Client: What is the target?

Consultant: A recombinase family protein from Bacillaceae, possibly just one domain.

Client: Here are the sequences. Where is the site?

Target: MKCAIYIRTASKNNQDYHLKTQTERLERYIAERKWELFNSYIDIGSGTNKHKNLQAMIEDAQNNKFDVILSTDPSRLFRNPEQSSKMKKLCELNEIHIITLDGSINTSNEM

Starting minibinder: NLKVNTDEQVDDLMFKYLRDLKKARTIKDIEDLALQIKREGGAYFEMFAWVIFLSTPSTGVFSKRDMKEIAKLFKRVKAQ

Co-folded model of the target and the binder:
């Protein structure tokens, strides 16, 4: 499966540690499953364009560039209602899956 | 009556709802959570409801039949 990873950190302080930790966990998850990393999308939560890379990820998903969105927990992905609605539509059309490493969400598991 | 208006408030509510979801044991518990999300979530209701619905299977408590009923209850709460 082709995976996009999404990383968000809410603070300027100690950004490198949080970014590194999230990246390592997500990349390990992909490697353990022998999945392909398509791209990494990173937002730093201060400034006027703090959701810019989430939007770019959603547009790439709409263009069928990858199969899975990976993030550490739901709060990283789901803050903006309009962007969340777009991800919901893609999931309902079976165009993407969403997996959070905390175990809260895994749409690839048919339950 | 609190209204969600910052990213930090959205994060706080998301963590609270996910924590409350882990305590849920019956469909009534899910309905109560859905009603709480409606009271507190404001413009974010659809987002929180969808995230909680997607996360409900992770509790390990609800059958496929239960999940169909839970889907219907979220639709009812939205319509109220």
């Amino acid at each position: 499966m082709k995976c996009a990873i999404y990383i968000r950190t809410a603070s300027k302080n100690n950004q490198d540690y949080h970014l590194k930790t999230q990246t390592e966990r997500l990349e390990r998850y992909i490697a353990e499953r022998k999945w392909e990393l398509f791209n990494s999308y990173i937002d730093i939560g201060s400034g006027t364009n703090k959701h810019k890379n989430l939007q770019a990820m959603i547009e790439d998903a709409q263009n069928n560039k990858f199969d899975v969105i990976l993030s550490t927990d739901p709060s990283r992905l789901f803050r903006n209602p309009e962007q969340s609605s777009k991800m919901k539509k893609l999931c309902e059309l079976n165009e993407i899956h969403i997996i959070t490493l905390d175990g809260s969400i895994n749409t690839s598991n048919e339950m | 009556n609190l209204k969600v208006n910052t990213d930090e408030q959205v994060d706080d509510l998301m963590f609270k709802y996910l924590r409350d979801l882990k305590k849920a044991r019956t469909i009534k518990d899910i309905e109560d959570l859905a009603l709480q999300i409606k009271r507190e979530g404001g413009a974010y209701f659809e987002m929180f409801a969808w995230v909680i619905f997607l996360s409900t299977p992770s509790t390990g408590v609800f059958s496929k039949r239960d999940m169909k009923e839970i889907a219907k209850l979220f639709k009812r709460v939205k319509a109220q």

Consultant: Mainly along the target's Pro74 to Cys91 stretch and the loop around Ser104, facing binder helices 1 and 3. All structures and outcomes here are computed, not measured.

Client: How does the first trial, D7A/M14F/V51I, rank against the starting design?

Consultant: Predicted binding is far weaker. The binder loses salt bridges from Asp7 to target Lys50 and Arg79, and from Asp11 to target Arg8. Phe14 reaches target Pro74, but binder Leu18 leaves it, suggesting the larger ring displaces helix 1.

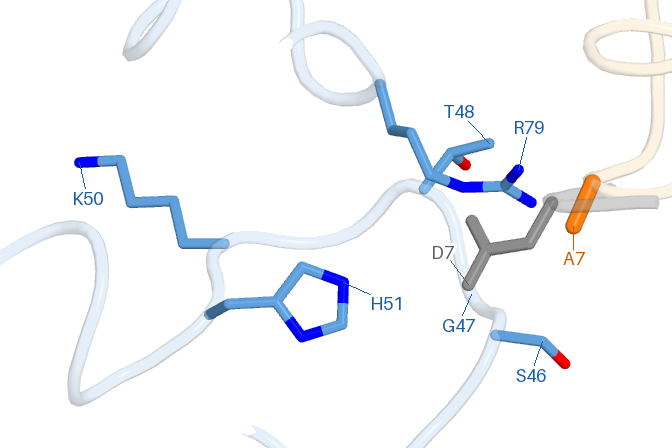
D7A near target Lys50 and Arg79, with old side chains gray, new ones orange and target residues blue. In every panel, a dashed line is a polar contact in that particular model; a bond that most other predictions lack is treated as absent in the text.

Client: I'm worried D11P/V51R/L54M might wreck binding. Should I be?

Consultant: Yes, it is predicted to be far worse, with no reliable placement. Proline may distort helix 1 while removing Asp11's charge, and Arg51 would put a charge against the target's hydrophobic Phe78.

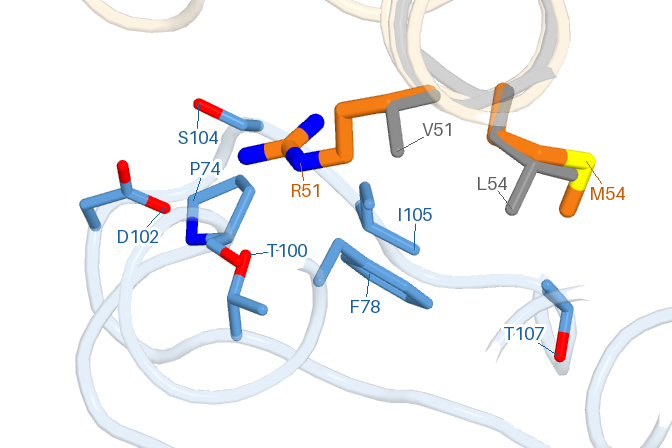
V51R/L54M overlaid on the parent's pose, near target Phe78, Ile105 and Thr107.

Client: Would D7S/E46D/S58A make the binder better?

Consultant: Probably not; the prediction looks unchanged. Binder Ser7 hydrogen-bonds to target Ser46's backbone, perhaps offsetting the lost salt bridges. Ala58 still touches target Ser104, and neither acid at binder position 46 makes steady contact.

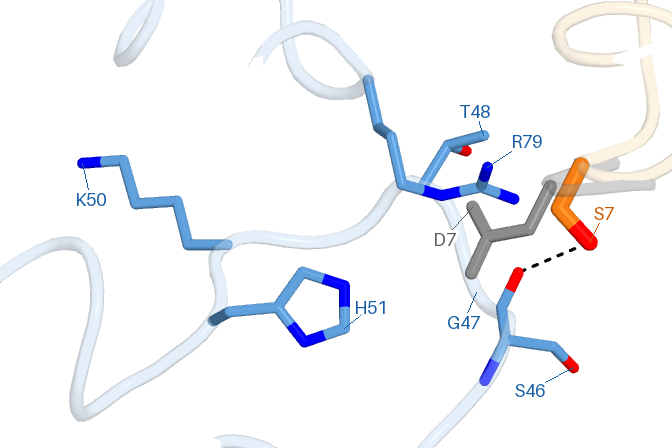
D7S near target Ser46, Gly47 and Arg79.

Client: After Q9E, how well does it bind?

Consultant: About as well as before, by prediction. Neither glutamine nor glutamate at this helix 1 position steadily touches the target, so the parent sequence stays.

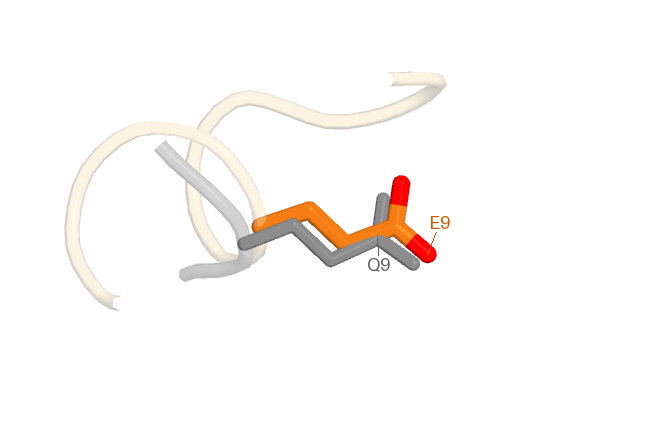
Q9E, with no target residue close enough to draw.

Client: Which binds more strongly, D7N/D11E/M14Y or the parent sequence?

Consultant: The parent, as modelled. Neutral Asn7 forms no salt bridge, and the longer Glu11 keeps target Arg79 but misses Arg8. Tyr14 gains a hydrogen bond to target Phe78's backbone, while binder Phe15 leaves target Ser75.

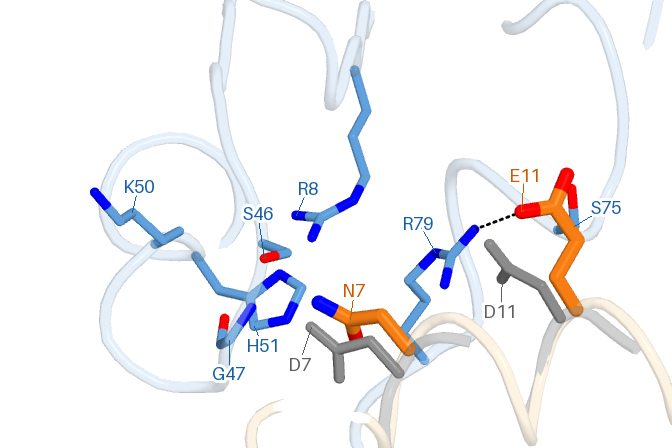
D7N/D11E near target Arg8, Lys50 and Arg79.

Client: Should I worry about F15N/Y44R/L54F?

Consultant: Yes, predicted binding worsens greatly, and the binder's position becomes uncertain. The edits remove rings that lie against target Ser75 and Pro81 and add bulk beside target Ile105. Any could be responsible.

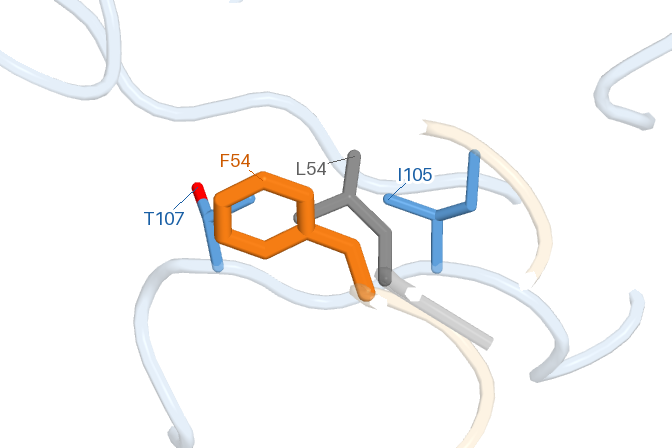
L54F beside target Ile105 and Thr107.

Client: Would Y44H improve the binder?

Consultant: Probably, yes; it is predicted to bind better. This loop residue keeps its contact with target Pro81 and gains a hydrogen bond to target Arg79's backbone. Histidine's compact ring likely puts a donor where tyrosine cannot. This becomes the parent sequence.

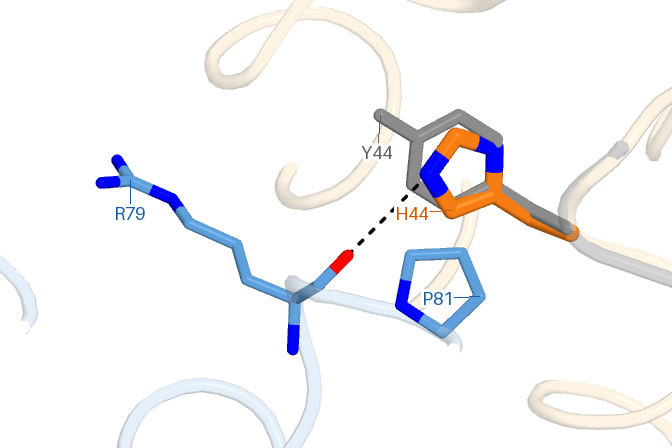
Y44H beside target Arg79 and Pro81.

Client: How well does it bind after L18F/S58A/K64V?

Consultant: Much less well, the prediction says. Phe18 adds target Ser104 to its Pro74 contact, but helix 1 loses its salt bridges to target Lys50 and Arg8, perhaps levered away by the ring. Ala58 only grazes the target, and Val64 has no lasting contact.

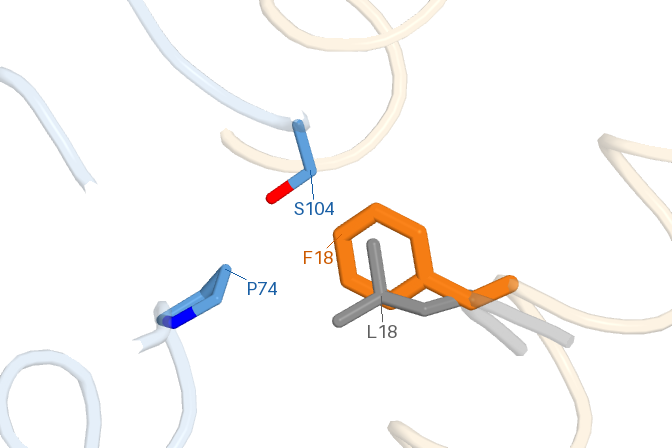
L18F beside target Pro74 and Ser104.

Client: Rank A43E/W50F/E69K against the parent sequence.

Consultant: They look equivalent in the predictions. Phe50, on helix 3, gives up tryptophan's contact with target Met87 but keeps Phe78, Lys88 and Cys91. Binder Glu46 gains a salt bridge to target Lys88, while the other edited positions make little or no contact. The parent stays.

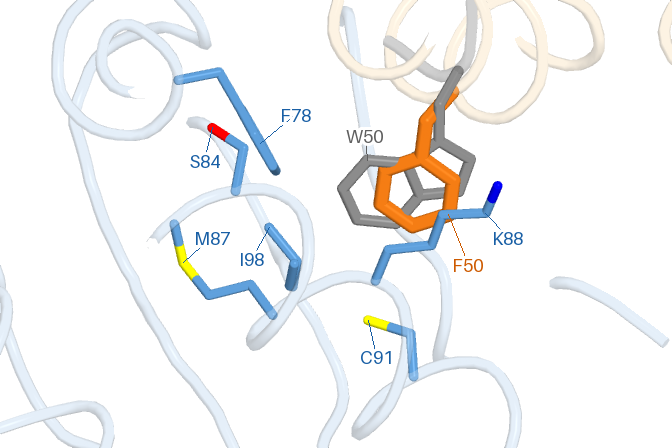
W50F among target Phe78, Met87, Lys88 and Cys91.

Client: Might L54K/S55Y/P57R damage binding?

Consultant: Yes, severely, according to the prediction, which finds no dependable arrangement. Lys54 would bring charge against target Ile105, and Tyr55 would add a large ring where serine hydrogen-bonds to target Ser104's backbone. Binder Pro57 has no steady contact to lose.

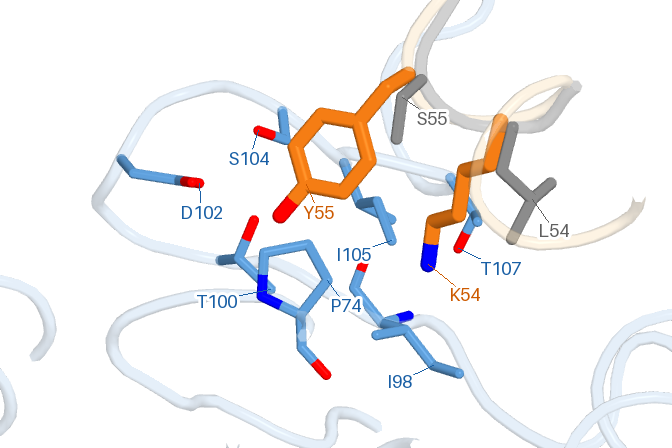
L54K/S55Y overlaid on the parent's pose, near target Ser104, Ile105 and Thr107.

Client: Would S55L make it better?

Consultant: Probably not; predicted binding is far worse, without a trustworthy pose. Leucine cannot make serine's side-chain hydrogen bond and probably crowds the target's Ser104 loop. This edit alone is enough, so Tyr55 may have caused similar trouble.

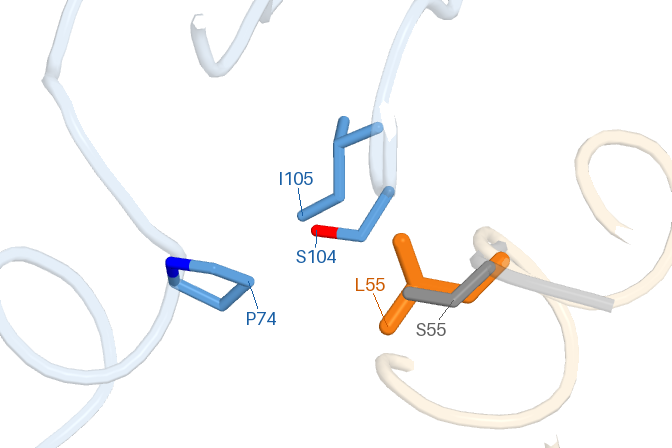
S55L near target Pro74, Ser104 and Ile105.

Client: After M14I/W50F/S58Q, how well does it bind?

Consultant: Better than before, as computed. Ile14 adds target Phe78 to its Ser75 contact. Gln58 reaches beyond target Ser104 to Ile105 and Asn106, hydrogen-bonding to the latter's backbone. Phe50 again loses target Met87, and binder Glu46 again pairs with target Lys88. The credit cannot be divided, and all three edits enter the parent sequence.

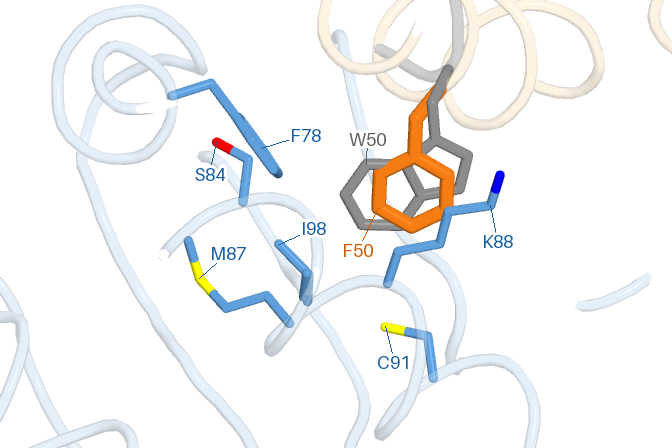
W50F near target Phe78, Lys88 and Cys91.

Client: Which is stronger, Q58F or the parent sequence?

Consultant: The parent is predicted to bind more strongly. Phe58 touches only target Asn106, losing the hydrogen bond and the contacts with Ser104 and Ile105. Glutamine's flexible, polar side chain seems to suit this loop's exposed backbone better.

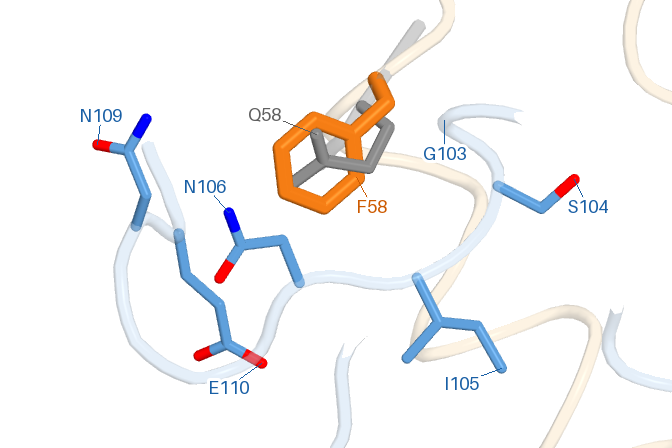
Q58F beside target Ser104, Ile105 and Asn106.

Client: Is L18S cause for worry?

Consultant: Yes, binding is predicted to worsen. Serine appears too short to reach target Pro74 and Ser104 as leucine does. Binder Phe15 also loses target Asp73 and Ser75, so Leu18 may steady this part of helix 1.

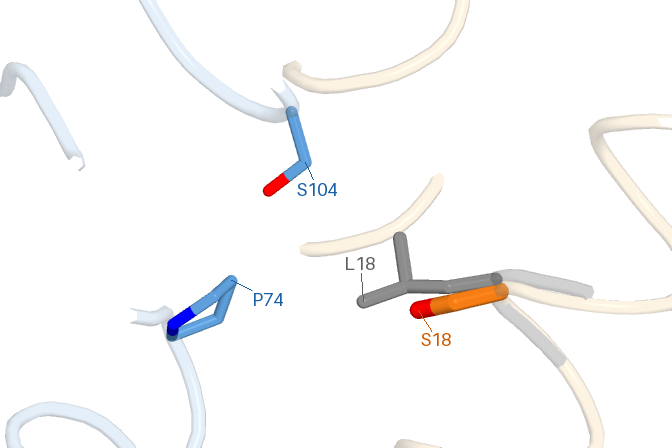
L18S near target Pro74 and Ser104.

Client: Would D11W/F15Y/L54Y improve things?

Consultant: Probably not; modelled binding is far worse, and the binder has no convincing placement. Trp11 cannot form salt bridges with target Arg8 and Arg79, and all three edits enlarge interface residues, which may cause crowding.

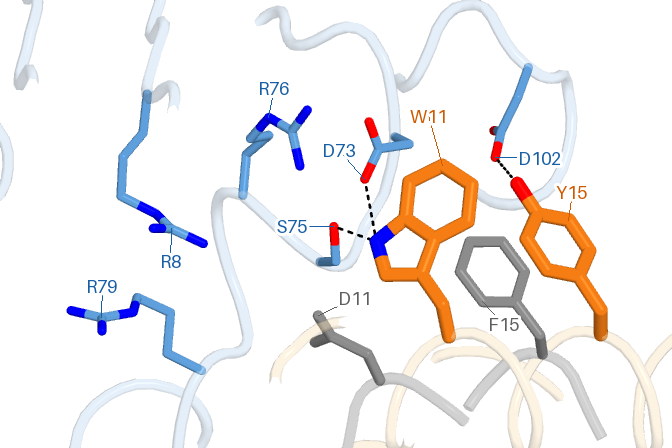
D11W/F15Y near target Arg8, Asp73, Ser75 and Arg79.

Client: How does it bind after D11E/M47I/K64A?

Consultant: Less well, by prediction. Glu11 again misses target Arg8, and binder Asp7 loses its salt bridge to target Arg79. Ala64 gives up lysine's hydrogen bond to target Met111's backbone. Ile47 keeps methionine's contacts and adds target Pro81, so its contacts don't explain the decline.

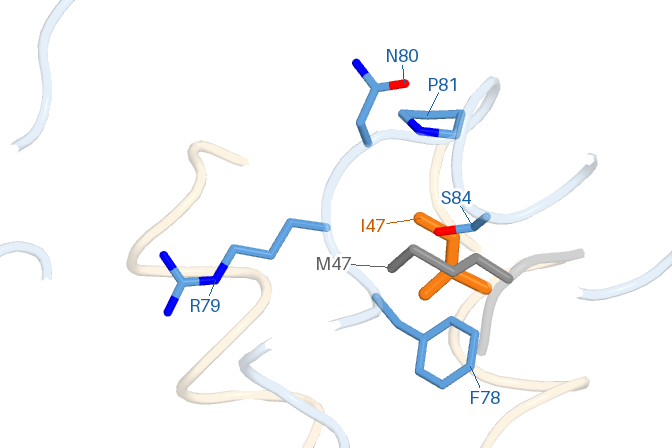
M47I among target Phe78, Arg79, Pro81 and Ser84.

Client: How does L18Q/F50Y/L54S rank against the parent sequence?

Consultant: Far weaker in the prediction, with no credible pose. Each edit adds polarity to a hydrophobic contact: Gln18 at target Pro74, Tyr50 at Phe78 and Cys91, and Ser54 at Ile105. That plausibly weakens packing on both helices.

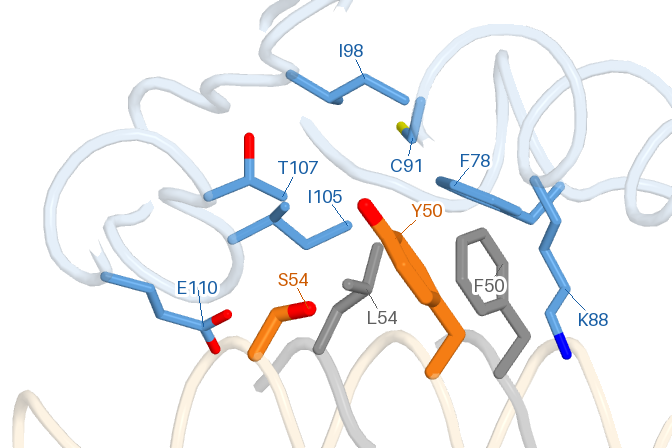
F50Y/L54S near target Phe78, Cys91, Ile105 and Thr107.

Client: Which design is best overall?

Consultant: The one carrying M14I/Y44H/W50F/S58Q. It is predicted to bind far better than the start, with a confidently modelled interface.

Final sequence: NLKVNTDEQVDDLIFKYLRDLKKARTIKDIEDLALQIKREGGAHFEMFAFVIFLSTPQTGVFSKRDMKEIAKLFKRVKAQ

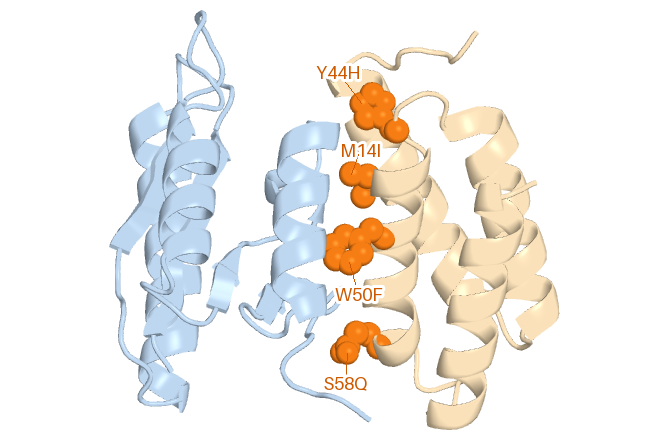
The final complex, target pale blue and binder pale orange, with changed side chains as orange spheres.

Client: What does this target want from a binder?

Consultant: The predictions favor a hydrophobic center with polar edges. Binder Ile14, Met47, Phe50 and Val51 surround target Phe78, while Phe15 covers target Ser75, Leu18 Pro74, and Leu54 Ile105. Leucine looks safest at 18 and 54, though 54 is only ever changed alongside other positions.

At the edges, they favor binder Asp11 for target Arg8 and Arg79, with aspartate or possibly serine at 7. Binder His44, Ser55 and Gln58 suit the target's backbone at Arg79, Ser104 and Asn106. Binder Glu46 and Lys64 add polar contacts whose individual value is unproven.

They disfavor bulk at binder position 55, phenylalanine at 58 and serine at 18. Less certainly, because the edits come in groups, they argue against replacing Asp11, putting aromatic rings at 14 or 18, and adding charged or polar groups to the hydrophobic center.